# Fitting a helical minibinder to an XRE family regulator

How can two helices satisfy a surface where hydrophobic side chains, charged groups and exposed loop backbone lie side by side? A binder must cover the nonpolar patches without stranding polar atoms away from water. That is the problem posed by this site on an XRE family transcriptional regulator from Pseudomonadota.

Target sequence: MSLPAIRRNNVLVLFGEFVAEHAANGAEPLGLAARFAQKLQISASMWSQIKKGRVISDKLARQIESHCGKAPLWLDAPQAAEPLPDAGEERFVELARQAYRAQNARGKRALRTILLEHANPPEGKSPR

Starting binder: MTKAERWFAFIGEEMLDLAQNAGEALKIIDKLINGEEVSEEDEKYLRSYIRFWINLILLAIKVKEEAQQ

Predicted starting complex, target first:
């Protein structure tokens, strides 16, 4: 795995988090990419070039980490995927709540068992 | 343009950029298809790349649902 690819993928993760946060706060999408570039202290043109494959220099990597509240060298190692904190999770919770309320005691226990199984999957397997 | 249409345009543009950067992820997927061993670094990279796709899809679903209310 090349360092430039790792850096680009990681900054895209940061951008995705930025987009999700602003969308949750009712923001308009217009200019959102430019606002992210401002957060990183780079031009919108530079951000566009980075998305298209421009190599992120060591100096810029440290700058991105700093402006995103990440530790030095965070950008240089592959990061584990995190749970989705978006509207999809909220919709699942709402759906799960409705399904739970619709079930009798036996059905409630069955749903709880299924959810517990997926929350503690067997080693090497994770449901999607 | 409506707000929903502006979000769909934004999401579409970001998906196109993400697809242009699929090369490393596709190499890892090819290893999985062929039953080859995948390193911890490769797995983390692939999971992060897929996470961004999933985030864009979920955002699109949210935008669609809000526009129908």
């Amino acid at each position: 795995m090349s360092l430039p690819a790792i850096r680009r993928n990681n900054v895209l993760v940061l951008f995705g988090e930025f987009v999700a946060e602003h969308a949750a706060n009712g923001a308009e999408p217009l200019g959102l990419a430019a606002r992210f570039a401002q957060k990183l202290q780079i031009s919108a043109s530079m951000w566009s070039q980075i998305k298209k494959g421009r190599v992120i220099s060591d100096k810029l990597a440290r700058q991105i980490e700093s402006h995103c509240g990440k530790a030095p060298l965070w950008l240089d190692a592959p990061q584990a995927a995190e749970p989705l904190p978006d509207a999809g999770e909220e919709r699942f919770v709402e759906l799960a709540r409705q399904a739970y309320r619709a079930q009798n005691a036996r059905g409630k226990r069955a749903l709880r068992t299924i959810l517990l199984e997926h929350a503690n999957p067997p080693e090497g397997k994770s449901p999607r | 343009m409506t707000k929903a249409e502006r979000w769909f345009a934004f999401i579409g543009e970001e998906m196109l950029d993400l697809a242009q950067n699929a090369g490393e992820a596709l190499k890892i997927i090819d290893k999985l298809i062929n039953g080859e061993e995948v390193s911890e670094e490769d797995e983390k990279y692939l999971r992060s790349y897929i996470r961004f796709w999933i985030n864009l899809i979920l955002l699109a679903i949210k935008v669609k649902e809000e526009a129908q209310q």

The structures and binding effects here are model predictions, so experiments might show something different. Each mutant is built on the running best and compared with it, and every mutation is in the binder.

## 1. Position 28

What follows from I to R at position 28? The mutant underperforms the starting design in silico by a wide margin. I28, on the first helix, rests against target M1, whereas the mutant cannot be placed reliably. A charge probably suits this nonpolar contact poorly.

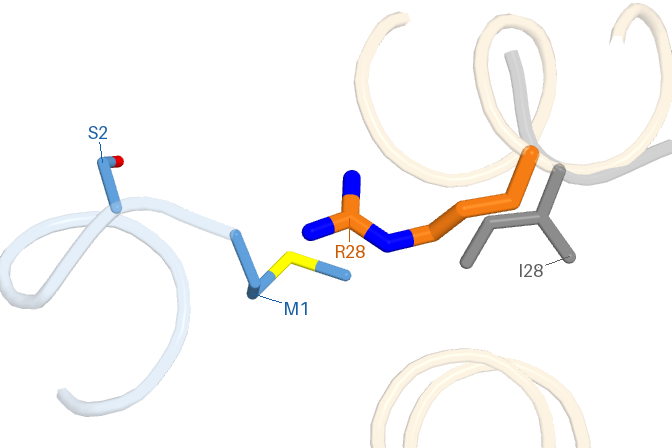
I to R at position 28, overlaid on the earlier pose, with the old side chain gray, the new one orange and target M1 and S2 blue. Throughout, dashed lines are the polar contacts of just the one model drawn; the discussion ignores those that don't recur across predictions.

## 2. Positions 42 and 59

What about D to A at position 42 with L to F at position 59? The pair underperforms in silico. On the second helix, D42 grazes target M1 and L59 grazes target V19 and A23. The mutant's placement is uncertain, and neither mutation can be singled out.

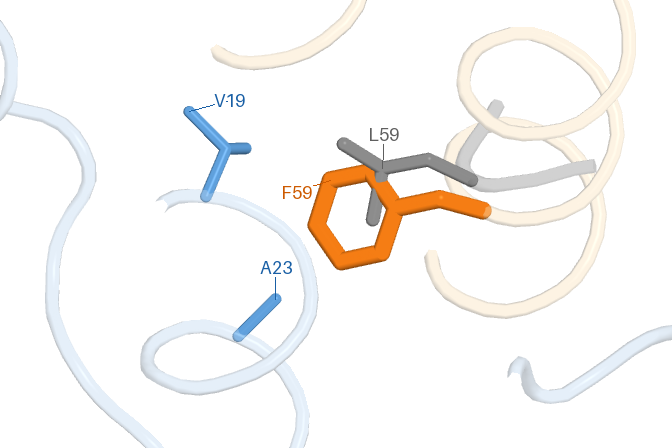
L to F at position 59, overlaid on the earlier pose, beside target V19 and A23.

## 3. Positions 21 and 45

How does N to E at position 21 fare with Y to A at position 45? This mutant underperforms heavily in silico. N21 hydrogen-bonds to target R8 and the K51 backbone, while Y45 covers target M1, A5, I6 and N9. No dependable pose remains. Losing the broad ring is a plausible cause, but either mutation could contribute.

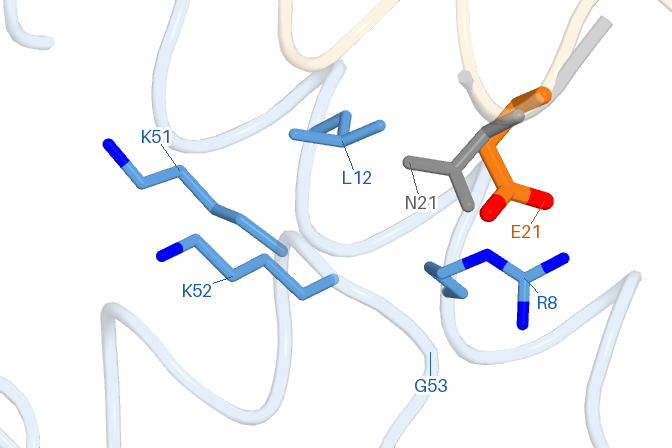
N to E at position 21, overlaid on the earlier pose, near target R8, K51 and K52.

## 4. Position 49

Does Y to N at position 49 matter? In silico, the mutant underperforms severely and has no clear placement. Y49 only brushes target N9, so its contacts do not explain the loss.

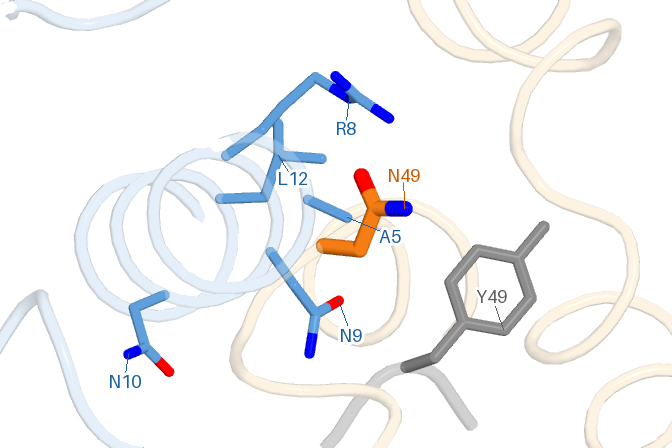
Y to N at position 49, overlaid on the earlier pose, near target R8, N9 and L12.

## 5. Position 49 again

And Y to R at position 49? It too underperforms greatly in silico, with its pose unresolved. Neither a small amide nor a long cation replaces the tyrosine beside target N9, suggesting that the ring supports the binder's own packing.

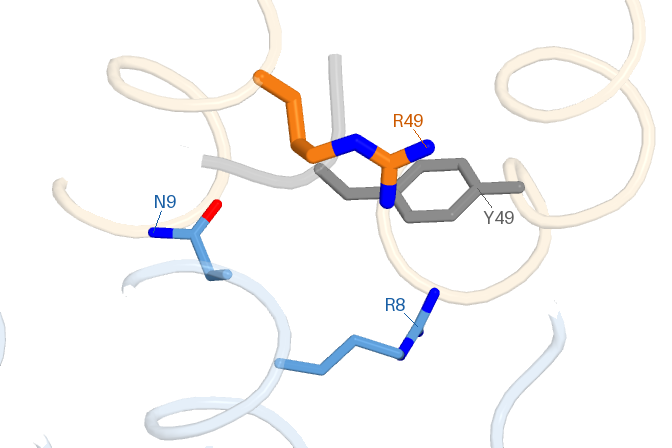
Y to R at position 49, beside target R8 and N9.

## 6. Position 3

What does K to I at position 3 do? The mutant matches the running best in silico and is not kept. K3 hydrogen-bonds to the target's G26 backbone and lies against E28, while isoleucine only skims that loop. Binder R6 and W7 gain contacts there, perhaps compensating.

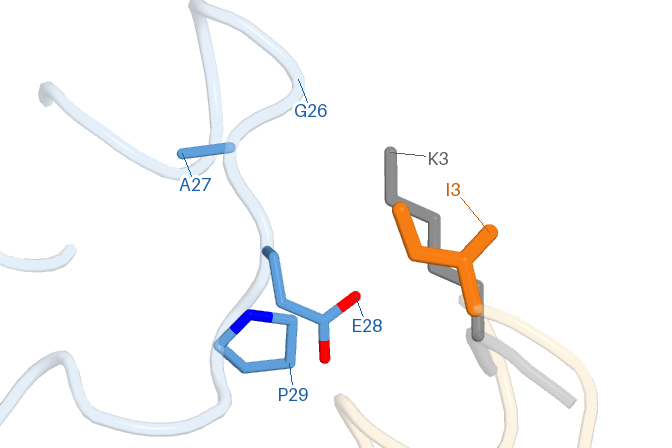
K to I at position 3, along target G26 through P29.

## 7. Position 42

What comes of D to E at position 42? It outperforms the starting design in silico and becomes the running best. Both acids make only glancing contact with target M1, although binder K44 now reaches target Q79. The contacts offer little explanation for the gain.

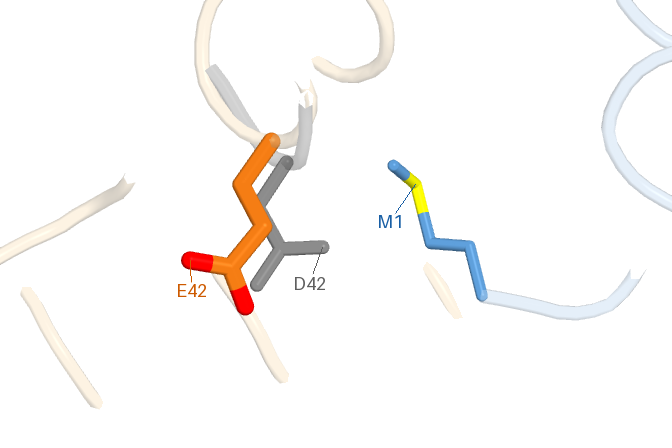
D to E at position 42, beside target M1.

## 8. Positions 7 and 24

What if W to D at position 7 accompanies E to W at position 24? The result underperforms sharply in silico. W7 nestles among target V19, A23, P29 and L32, and E24 meets target M1 and A5. The mutant has no trustworthy pose. An acid in that hydrophobic patch is probably costly, though neither mutation is tested alone.

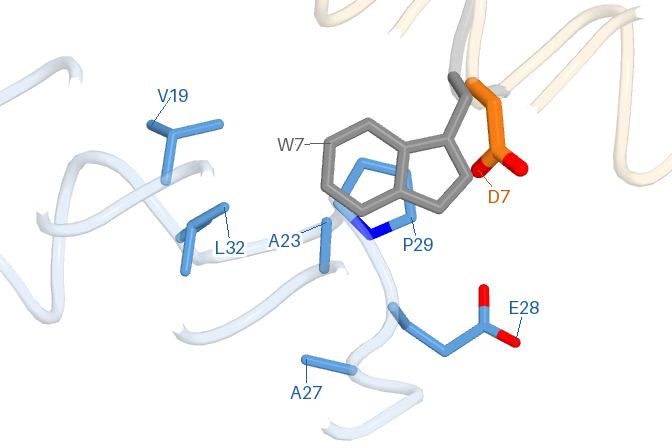
W to D at position 7, overlaid on the earlier pose, among target V19, A23, P29 and L32.

## 9. Positions 17 and 62

How do D to W at position 17 and K to M at position 62 fare? Together they underperform in silico. Tryptophan trades a salt bridge to target K51 for packing against target L12, F15, W47 and K51, plus a backbone hydrogen bond. M62 settles against target A23, which lysine only grazes, and the pose shifts. Added contact need not improve predicted binding.

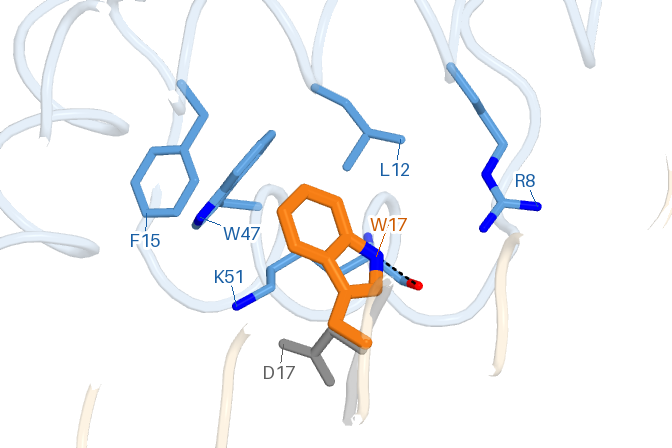
D to W at position 17, with the old binder overlaid on the new pose, near target L12, F15, W47 and K51.

## 10. Positions 44 and 49

What happens with K to I at position 44 plus Y to N at position 49? The mutant underperforms badly in silico. K44 lies along target P78, Q79 and A80, and Y49 near target N9, but their replacements cannot be located with confidence. The mutation at 49 is damaging alone and may suffice here.

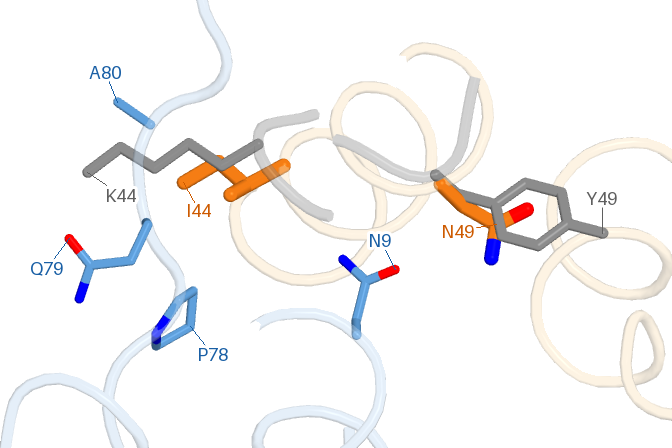
K to I at position 44 and Y to N at position 49, near target N9 and P78 through A80.

## 11. Position 44

Where does K to R at position 44 lead? In silico, it underperforms the running best. Arginine keeps contact with target P78 but loses Q79 and A80. Since the charge is unchanged, lysine's shape may fit this loop better.

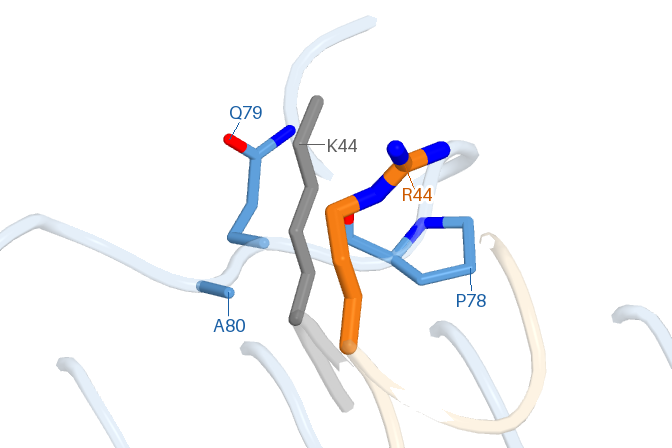
K to R at position 44, beside target P78, Q79 and A80.

## 12. Positions 24 and 41

What of E to R at position 24 with E to P at position 41? This pair underperforms by a large margin in silico. E24 contacts target M1 and A5, while E41 brushes target M1 and P78. No reliable pose emerges. Proline may disturb the second helix, and the charge reversal may also cost something.

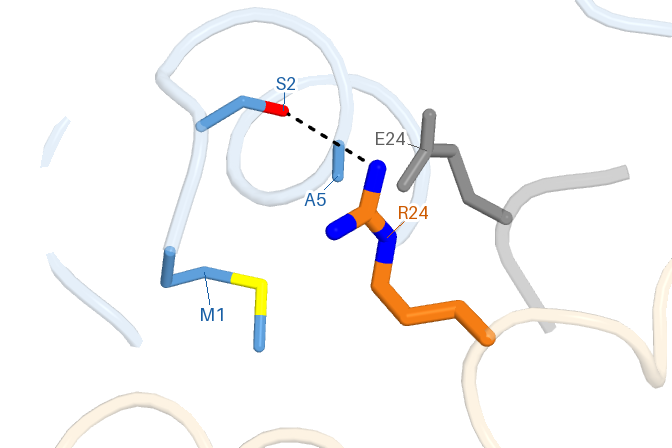
E to R at position 24, near target M1, S2 and A5.

## 13. Position 52

How does the design respond to F to Q at position 52? The mutant far outperforms the running best in silico and replaces it. Phenylalanine lies against target G16, whereas glutamine contacts target L12 and V13 and hydrogen-bonds to N9. A slimmer, flexible side chain seems to fit better. Elsewhere, binder D17 gains a salt bridge to target K52.

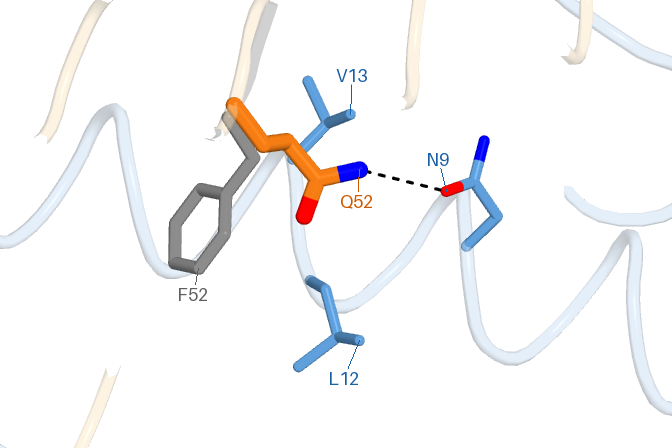
F to Q at position 52, with the old binder overlaid on the new pose, near target N9, L12 and V13.

## 14. Position 41

Does E to D at position 41 change anything? The mutant is about level in silico, and E41 stays. Both acids rest against target P78, so their length appears unimportant.

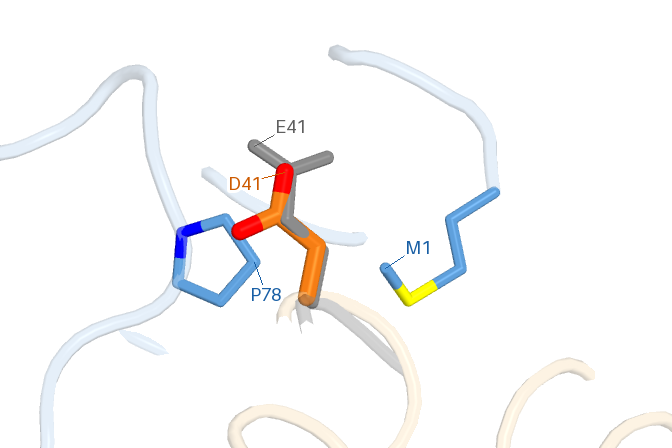
E to D at position 41, near target M1 and P78.

## 15. Positions 14 and 21

What results from E to Q at position 14 with N to G at position 21? The pair outperforms in silico, and both mutations are carried forward. Q14 stays against target F15 but loses the K51 salt bridge, and G21 gives up hydrogen bonds to target R8 and K51. Meanwhile binder D17, S48 and N55 gain hydrogen bonds to target R8, Q79 and E82, respectively. The helices may seat better, but neither mutation can claim the credit alone.

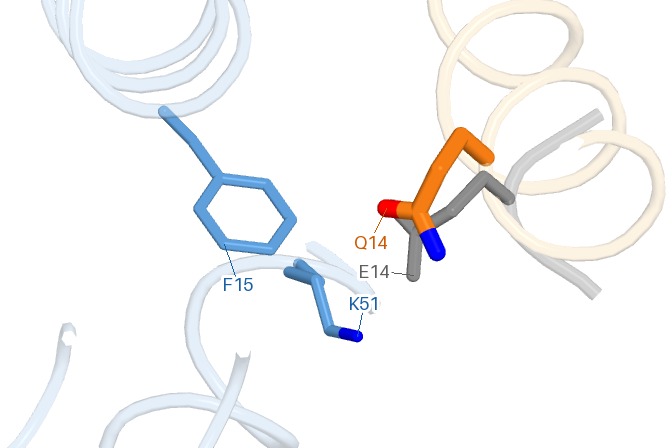
E to Q at position 14, beside target F15 and K51.

## 16. Position 20

What is the effect of Q to E at position 20? It roughly ties in silico, so Q20 remains. Glutamine leans on target K52, while glutamate only skirts target R8 and K52. Binder D17 regains its salt bridge to target K52, possibly balancing the loss.

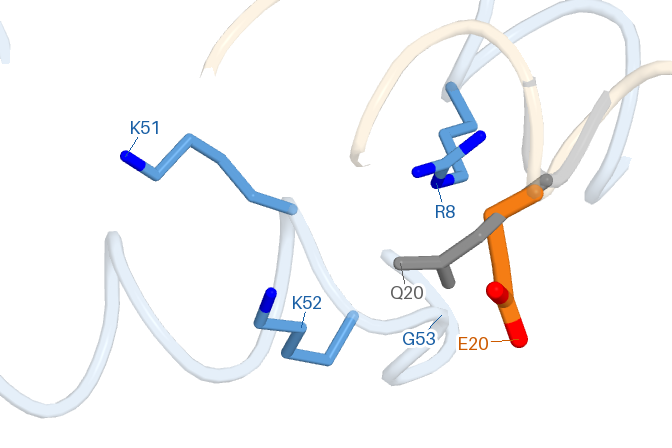
Q to E at position 20, near target R8, K51 and K52.

## 17. Position 17

How about D to T at position 17? The mutant performs comparably in silico and is set aside. Threonine loses the salt bridge to target K51 but still touches it, keeps the backbone hydrogen bond to target R8 and adds contact with L12. The charge seems dispensable.

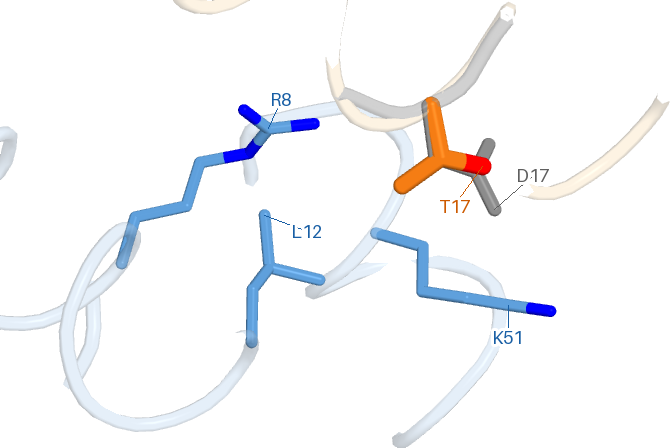
D to T at position 17, near target R8, L12 and K51.

## 18. Position 52 again

What does Q to M at position 52 bring? In silico there is little change, and Q52 stays. Methionine keeps contact with target L12 and V13 without the hydrogen bond to N9. This suggests that glutamine's advantage over phenylalanine owes more to shape than to polarity.

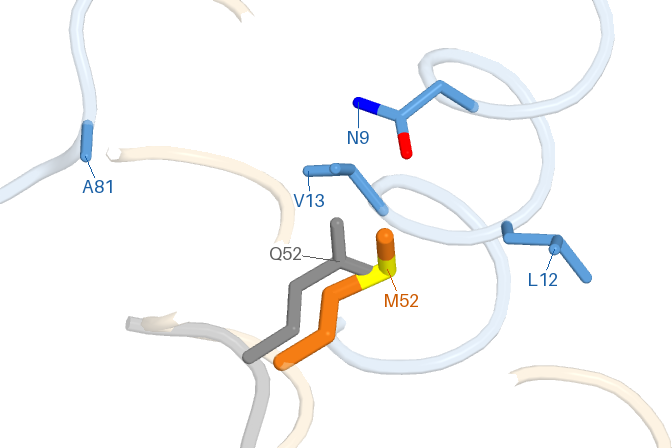
Q to M at position 52, near target N9, L12 and V13.

## 19. Position 3 again

Where does K to R at position 3 land? It is on a par with the running best in silico and is not adopted. The hydrogen bond moves from the target's G26 backbone to that of A27, and a salt bridge forms with target E28. Solvent exposure may limit that pairing's value.

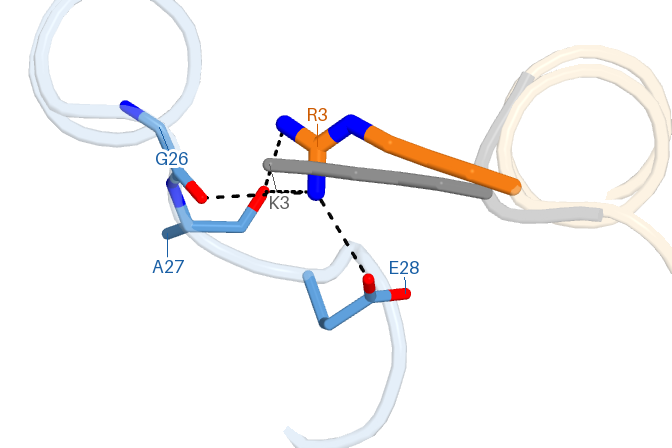
K to R at position 3, beside target G26, A27 and E28.

## What this target wants

The best design overall far outperforms the start in silico. It carries E to Q at position 14, N to G at position 21, D to E at position 42 and F to Q at position 52.

Final binder: MTKAERWFAFIGEQMLDLAQGAGEALKIIDKLINGEEVSEEEEKYLRSYIRQWINLILLAIKVKEEAQQ

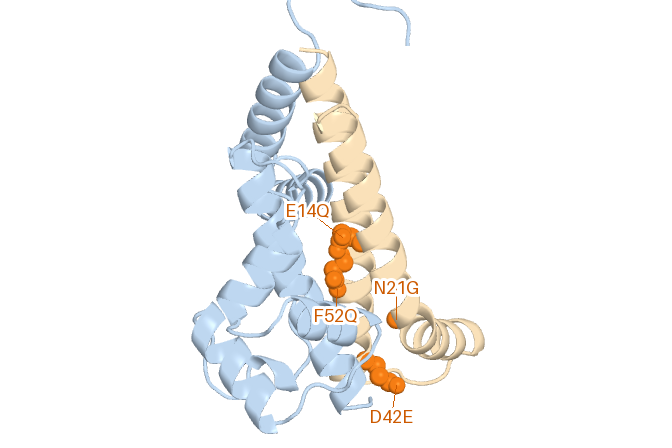
The final complex, with the target pale blue, the binder pale orange and side chains that differ from the start as orange spheres.

On the binder's first helix, the predictions favor aromatic W7 and F10 over the hydrophobic patch around target V19, P29 and L32, and nonpolar I28 against target M1. On the second, they favor Y45 across the target's N-terminal region, with Y49 retained nearby. The case for F10 rests on contacts alone, and W7 and Y45 are changed only in paired mutations.

The clearest predicted gain comes from a flexible, unbranched side chain at binder position 52, where glutamine or methionine meets target L12 and V13. Glutamate is preferred at 42, as is Q14 together with G21. Binder S48, R51 and N55 follow the target loop from Q79 to L84, with serine and asparagine supplying hydrogen bonds to its backbone. Position 3 tolerates varied chemistry, and position 17 accepts aspartate or threonine.

The predictions argue against arginine at 28 or 44, phenylalanine at 52, and asparagine or arginine at 49. Less directly, they discourage an acid at 7, a bulky ring at 17 and proline at 41. Overall, they appear to favor side chains that fit over additional salt bridges.